Student: The target is a bacterial class D sortase, from a family of enzymes that attach proteins to the cell wall.

Its sequence is: MEDGSLGVLTVEKLRLSVNVFESPDQMEAMTKGAAHFSSTSAWDGNVGLSAHNINFDGTDGYFKNLYTLTEGDMIRYQTALGERSYTVRSVQEIDASDWSPLGYTDENQLTLITCISGKPEKRLCVQAVG

The starting minibinder, 73 residues long, is: SELDRAISAVERIMEYAVMSRALVRIYKGLKEIQARGGGSDPALARELIAELREIIRKYAPYFKNFPEILEFQ

In silico complex, binder last:
């Protein structure tokens, strides 16, 4: 993309539209928007993204309201390769060391991860299928 | 205590670091030592705190307003 982003993540239920970046340092990419996990698929397969629920300055992060998603909600991801709509399949707490939701899949999947306030060892994980 | 302060620091960092095997391992190790008694394994505590200091030194610019984290630089 012209602005250096990989694409744009849109969640209409949350009134969310955020640019997606990638860096060898996930924290650096998250200063710019949502961040793609470089170990996950870029387009075909399981695409993993993260963003803050609360920014370092105390303001709401892009994924602040991710916890309000439920099965059936729609997420769109647009890149230079096209646009896909993903339907939320699950919203779960996972351990912050549990990388299994970010594993490779043959089918198209979008995995969104953010922190949970007050639960430093847990993460919110939303998985959606395309 | 240094153990208690280290636990508080890693908890704060983990609110912002999204996925990390290292931070989770450090956190769980320090919490286990705390549960057994803070002096129960001083060699492991020193090792885990040293690893935490390396992480803090690397990411210090993100945490300049968090003095409880910066004391471990």
């Amino acid at each position: 993309m012209e602005d250096g982003s990989l694409g744009v993540l849109t969640v209409e239920k949350l009134r969310l539209s955020v640019n997606v970046f990638e860096s060898p340092d996930q924290m650096e990419a998250m200063t710019k928007g949502a961040a793609h996990f470089s170990s996950t698929s870029a387009w075909d397969g399981n695409v993993g993204l993260s963003a803050h629920n609360i920014n370092f300055d105390g303001t709401d992060g892009y994924f602040k309201n991710l916890y309000t998603l439920t099965e059936g909600d729609m997420i769109r991801y647009q890149t230079a390769l096209g646009e896909r709509s993903y339907t939320v399949r699950s919203v779960q707490e996972i351990d912050a060391s549990d990388w299994s939701p970010l594993g490779y899949t043959d089918e198209n999947q979008l995995t969104l991860i953010t922190c949970i306030s007050g639960k430093p060892e847990k993460r919110l994980c939303v998985q959606a299928v395309g | 205590s240094e153990l208690d302060r280290a636990i508080s620091a890693v908890e704060r960092i983990m609110e912002y670091a999204v996925m990390s095997r290292a931070l989770v391992r450090i956190y769980k190790g320090l919490k286990e030592i705390q549960a057994r008694g803070g002096g129960s394994d001083p060699a492991l505590a020193r090792e885990l705190i040293a690893e935490l200091r390396e992480i803090i030194r690397k990411y210090a610019p993100y945490f300049k307003n968090f003095p409880e984290i910066l004391e471990f630089q």

Where does it sit?

Tutor: In the model, a binder loop lies across the target's M30, F37, S50, W99 and I113, its backbone hydrogen-bonding to target R123. Nearby, aromatic binder residues gather around target F56. All structures and outcomes here are inferred from computation, and none is measured.

Student: Does R21P/A22K leave the binder's affinity intact?

Tutor: No, predicted affinity drops. Position 21 still rests on target W99, and 22 has no stable contact either way, but the backbone hydrogen bond from binder S20 to target A96 disappears. Proline may distort the start of the second helix, though the two replacements are not separated.

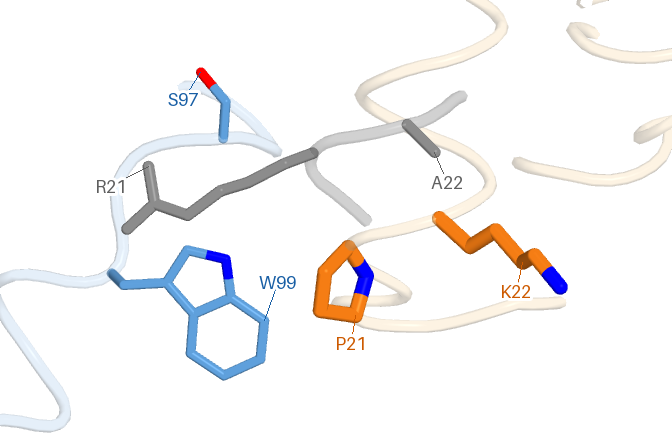
R21P/A22K near target S97 and W99, with old side chains gray, new ones orange and target residues blue. The close-ups each come from a single predicted structure, whose polar contacts are dashed; a bond that most other predictions lack is treated as absent in the text.

Student: If we swap in Y16D, does the binder hold on any differently?

Tutor: Yes, it is predicted to lose much of its hold. Binder Y16, ending the first helix, lies against target H52 and F56, whereas the variant cannot be placed reliably. A short, charged side chain probably cannot stand in for a ring there.

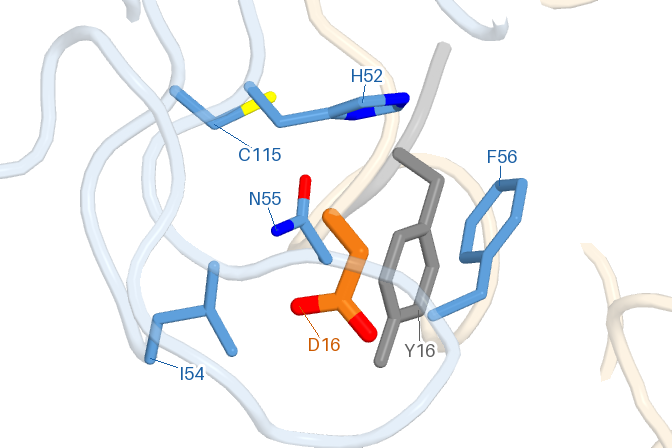
Y16D beside target H52, N55 and F56.

Student: Is V18I predicted to bind more strongly?

Tutor: No, it appears comparable, so the starting design remains the incumbent, our best so far. In the loop, isoleucine keeps valine's contacts with target M30, S50 and I113 and adds packing on F37, T114 and R123. Losses elsewhere, including binder A17's hydrogen bond to target R123, may cancel the gain.

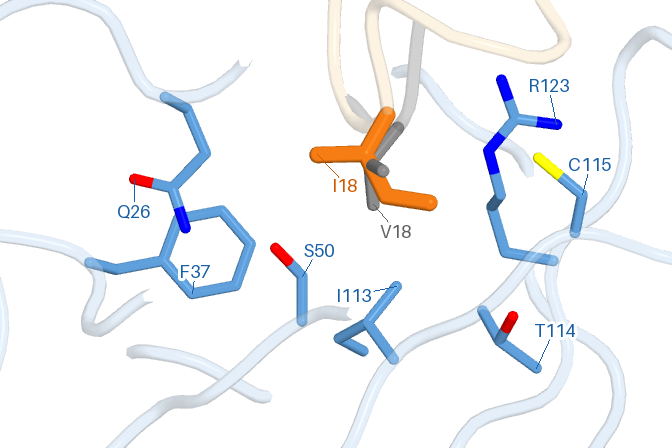
V18I among target F37, S50, I113 and R123.

Student: Would S20D likely compromise the hold?

Tutor: Unlikely; the predicted hold tightens, and this becomes the incumbent. The loop residue gives up its backbone hydrogen bond to target A96 and finds no lasting partner, while binder Y62 gains contact with target E28. The contacts do not readily explain the improvement.

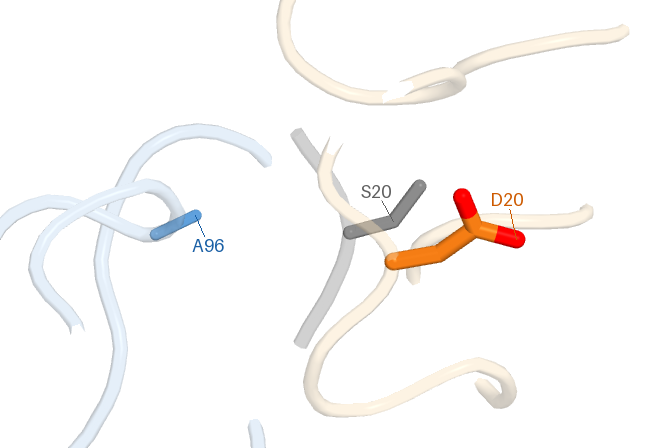
S20D near target A96.

Student: If E11Y/F63I were adopted, would it be worth keeping?

Tutor: No, predicted binding declines sharply. In the first helix, Y11 still touches target P120 and adds a hydrogen bond to the backbone of G118. In the third, I63 still meets target F56. However, binder Y16 loses target M27 and H52, and binder Y62 loses its bond to target D25, so either replacement may unsettle the aromatic cluster.

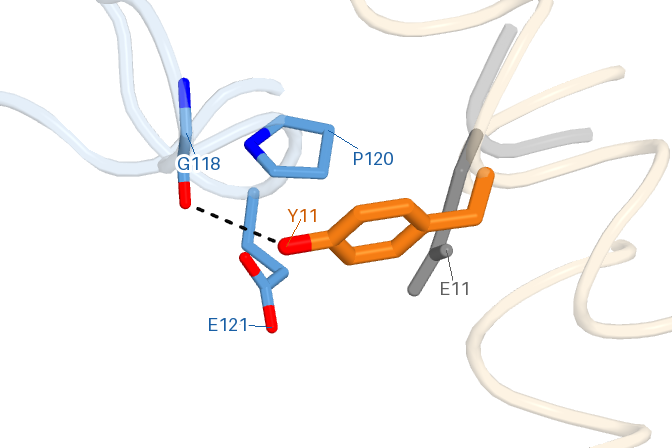
E11Y beside target G118, P120 and E121.

Student: Does affinity survive V18Y/F66Y intact?

Tutor: No, computed affinity falls. Both tyrosines add hydrogen bonds to the target's backbone, Y18 at A51 and I113, and Y66 at F56. Yet binder A17 loses its bond to target R123, and binder M19 leaves target I113. New hydrogen bonds may not pay for displaced neighbours.

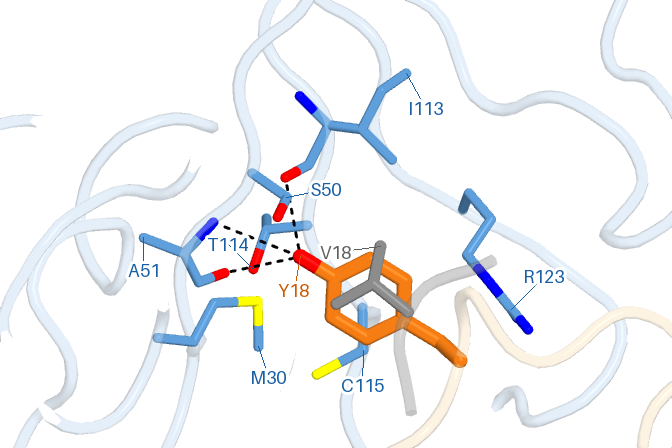
V18Y among target S50, A51, I113 and R123.

Student: With V18W swapped in, is the hold any different?

Tutor: Yes, the modelled hold is far weaker. No dependable bound arrangement emerges. Tryptophan is probably too bulky for the space valine occupies between target M30, S50 and I113.

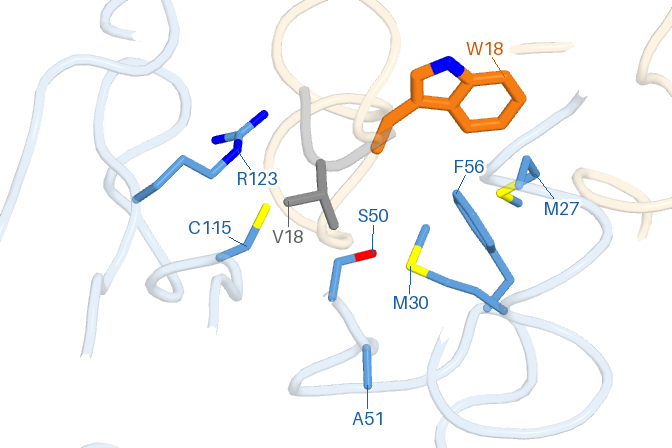
V18W near target M30, S50 and R123.

Student: Is V24T/Y62D expected to bind more strongly?

Tutor: No, it is expected to bind more weakly. In the third helix, Y62 hydrogen-bonds to target D25 and lies against M27, E28, T31 and F56; aspartate keeps only F56. In the second helix, T24 retains target S97 but loses A96. Either loss could contribute.

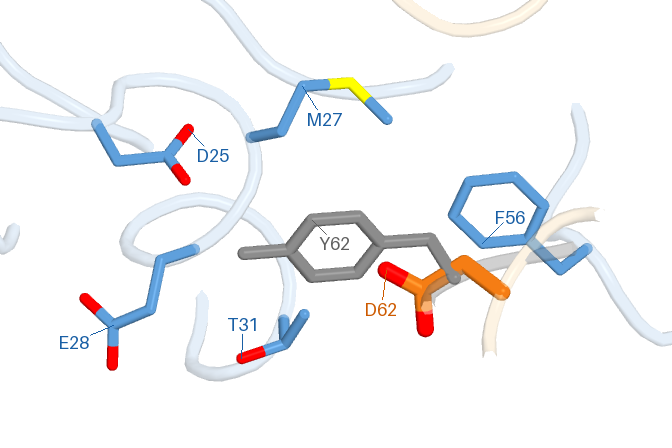
Y62D facing target D25, M27, E28, T31 and F56.

Student: Would M14F/F66L be likely to compromise the hold?

Tutor: Yes, severely, according to the prediction. Binder M14 touches target P120 and bonds through its backbone to R123, while binder F66 leans on target F56. With both replaced, the binder has no trustworthy placement, so neither can be singled out.

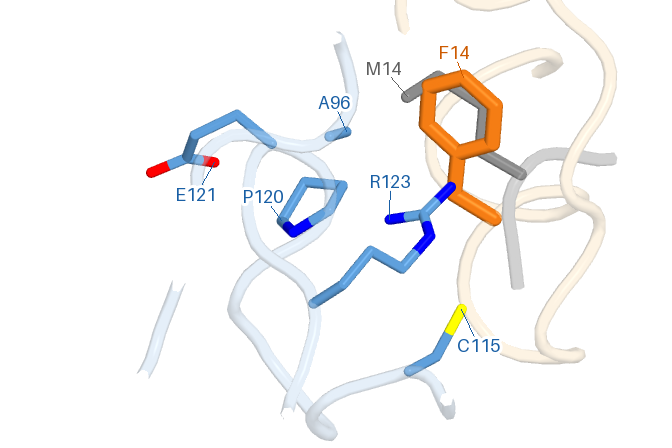
M14F near target P120, E121 and R123.

Student: Would M19L/R21P be worth keeping for binding?

Tutor: No, computed binding declines. The loop's M19 reaches target F37, W99 and I113, whereas leucine reaches only F37. Position 21 keeps target W99. Lost packing is a plausible cause, but R21P also appears in an earlier weakened variant and may share responsibility.

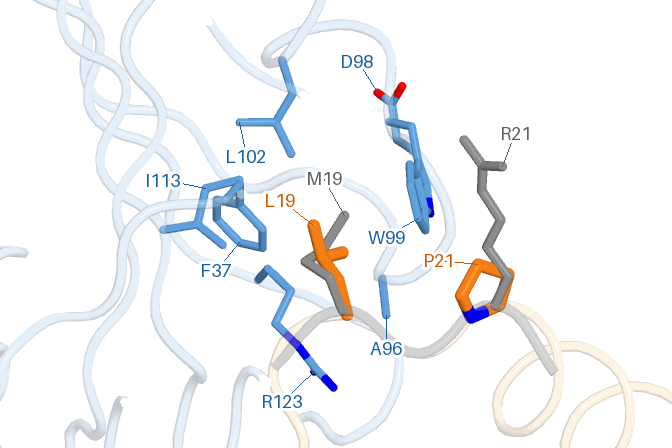
M19L/R21P among target F37, W99 and I113.

Student: Does Y62D alone leave affinity intact?

Tutor: No, predicted affinity drops steeply. The model cannot settle on a convincing complex, suggesting that tyrosine's broad contact around target M27, T31 and F56 matters. Why the drop is milder alongside V24T is unclear from the contacts.

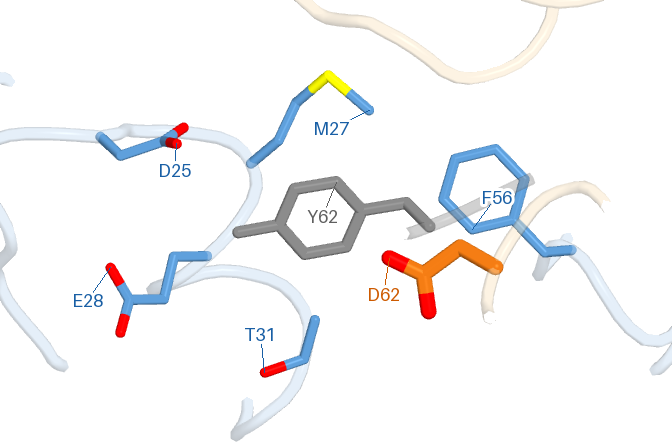
Y62D beside target D25, M27, T31 and F56.

Student: If we swap in Y16F/A17F, does the binder hold on differently?

Tutor: Yes, it is predicted to hold on better, and both replacements join S20D in the incumbent. F16 stays against target F56 and trades packing on H52 for a backbone hydrogen bond. F17 takes over the contact with target M27, a suitably nonpolar partner, while keeping its bond to R123. Binder M19 also gains target L102. The credit belongs to the pair.

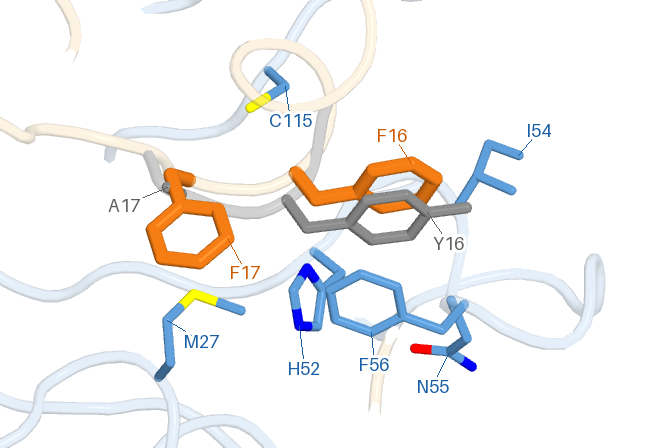
Y16F/A17F beside target M27, H52 and F56.

Student: Is F16V predicted to strengthen binding?

Tutor: No, it appears to bind far more weakly. Valine keeps both the bond to target H52 and the contact with F56, though binder M19 loses target L102. That small change hardly explains such a drop; presumably valine covers much less surface than a ring does.

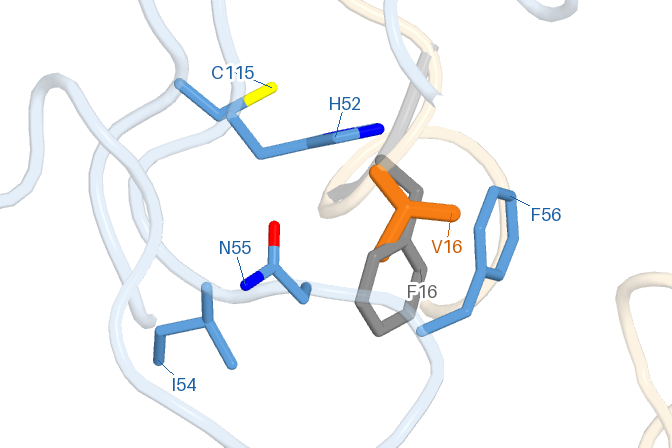
F16V near target H52, N55 and F56.

Student: Would F16Y/V18P likely compromise the hold?

Tutor: Yes, the modelled hold loosens. Y16 keeps phenylalanine's contacts and adds target N55. P18 retains target M30, S50, C115 and the bond to R123, but loses I113 and T114. This pair cannot tell us whether the hydroxyl, the proline or their combination is responsible.

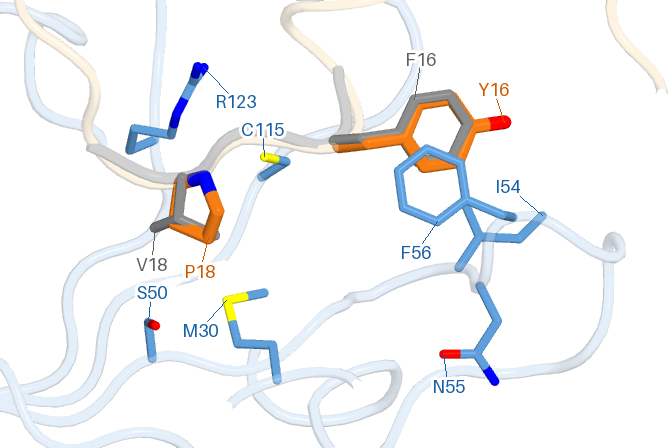
F16Y/V18P among target M30, S50, N55 and F56.

Student: If V18P/V24D were adopted, would it be worth keeping?

Tutor: Yes, predicted binding improves, and both enter the incumbent. The contacts do not explain it: P18 loses target I113, T114 and C115, D24 keeps target S97 but loses A96, and binder K28 loses its salt bridge to target D95. Proline might stiffen the loop usefully, but it occurs in both a weaker and a stronger pair, so its own effect is unknown.

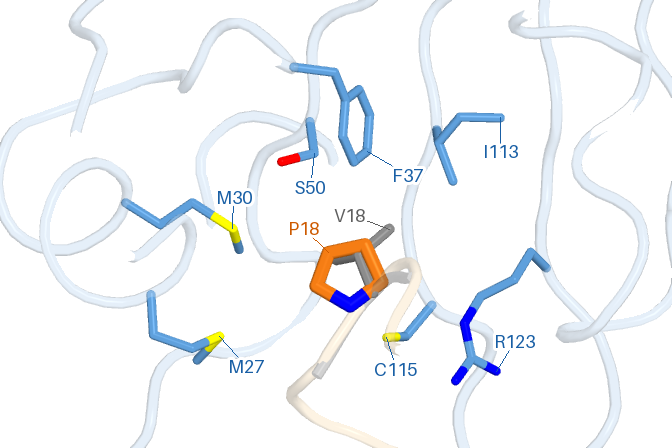
V18P near target M30, S50, I113 and R123.

Student: Does Y62M/F63L preserve the binder's affinity?

Tutor: No, expected affinity drops. Both positions still touch target F56, and M62 keeps target M27 but loses T31. Nonpolar character alone may be insufficient here, with flat rings fitting this patch better.

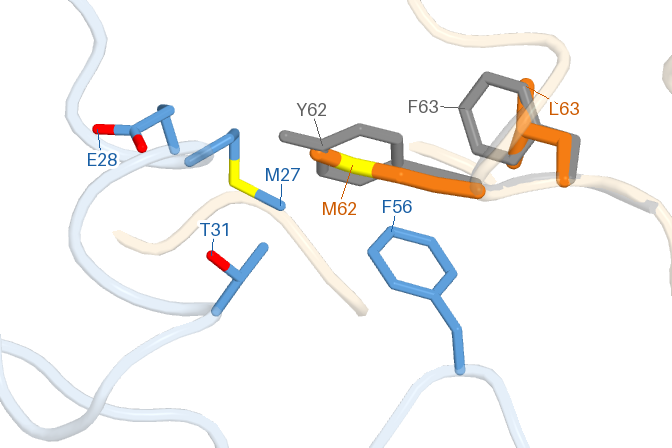
Y62M/F63L beside target M27, T31 and F56.

Student: Does swapping in E11D/D20S change the hold?

Tutor: Yes, the binder loses hold in the prediction. Position 11 still meets target P120, and 20 only grazes target W99 either way, so the contacts offer no explanation. The result agrees with the earlier preference for D20, although E11D could contribute.

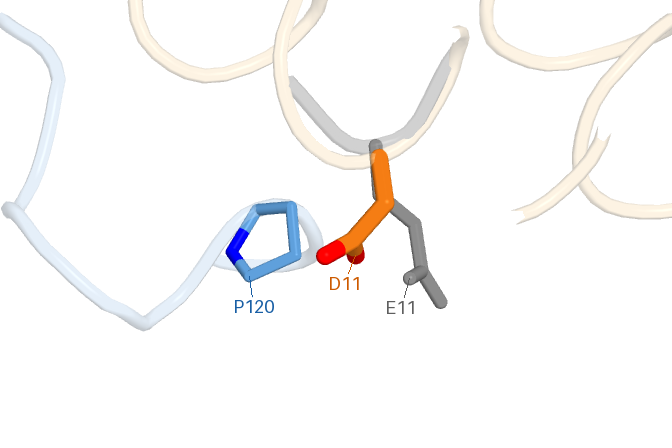
E11D beside target P120.

Student: Is the M19I variant predicted to bind more strongly?

Tutor: No, it appears much weaker. Methionine spans target F37, A96, W99, L102 and I113; isoleucine keeps only W99 and I113. Binder Y27 also loses its hydrogen bond to target E121. As with leucine, a branched chain seems unable to match methionine's flexible reach.

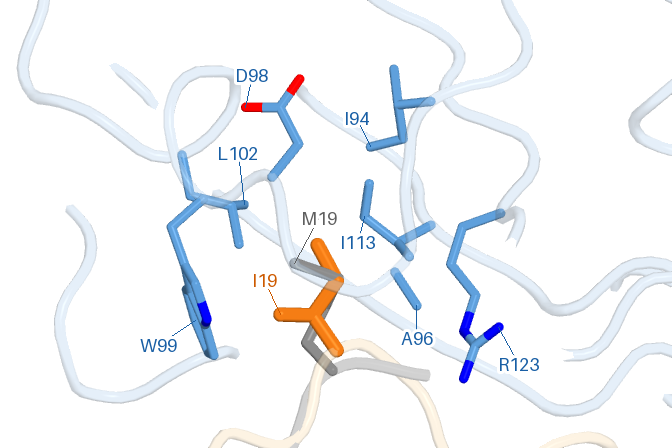
M19I among target A96, W99, L102 and I113.

Student: Is D24N/Y27M likely to compromise the hold?

Tutor: Yes, the computed hold weakens. N24 keeps target S97 and adds a hydrogen bond to the backbone of A96. However, methionine at binder position 27 only brushes target E121 and lacks tyrosine's hydrogen bond, while binder K28 loses its bond to target S97. Those losses may outweigh the gain.

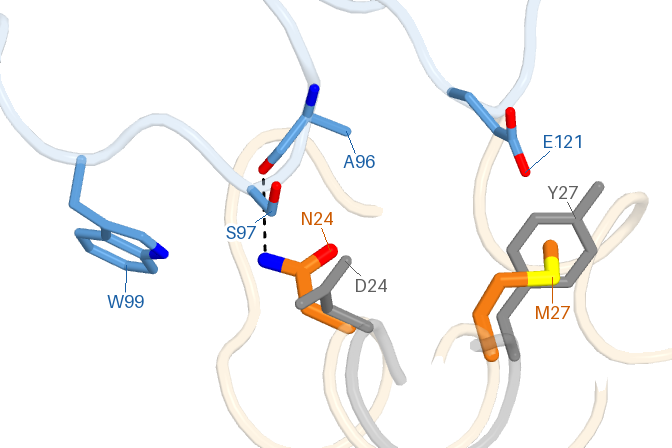
D24N/Y27M near target A96, S97 and E121.

Student: Which design comes out best overall?

Tutor: The incumbent carrying Y16F/A17F/V18P/S20D/V24D. It is predicted to bind far better than the start, with a confidently modelled interface.

Its sequence is: SELDRAISAVERIMEFFPMDRALDRIYKGLKEIQARGGGSDPALARELIAELREIIRKYAPYFKNFPEILEFQ

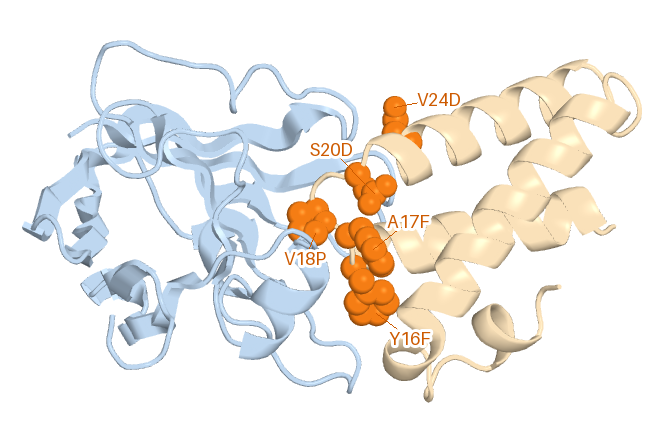
The whole final complex, with the target pale blue, the binder pale orange and side chains that differ from the start as orange spheres.

Student: What does this target want from a binder?

Tutor: The predictions favor a nonpolar stretch at binder positions 16 to 19, whose backbone hydrogen-bonds to target H52 and R123. They favor a ring at 16 against target F56, with phenylalanines at 16 and 17 doing well together. Position 18 suits a compact residue: valine, isoleucine or, alongside D24, proline. Position 19 suits methionine, reaching between target F37, W99 and L102, and 20 prefers aspartate to serine.

Around that core, they favor keeping binder Y62 against target M27, T31 and F56. Evidence for retaining binder M14, Y27, F63 and F66, and for avoiding proline at 21, comes only from paired replacements. The clearest things to avoid are aspartate at 16 or 62, valine at 16, tryptophan at 18 and isoleucine at 19. Extra contacts are no assurance of better predicted binding, especially when neighbouring residues lose theirs.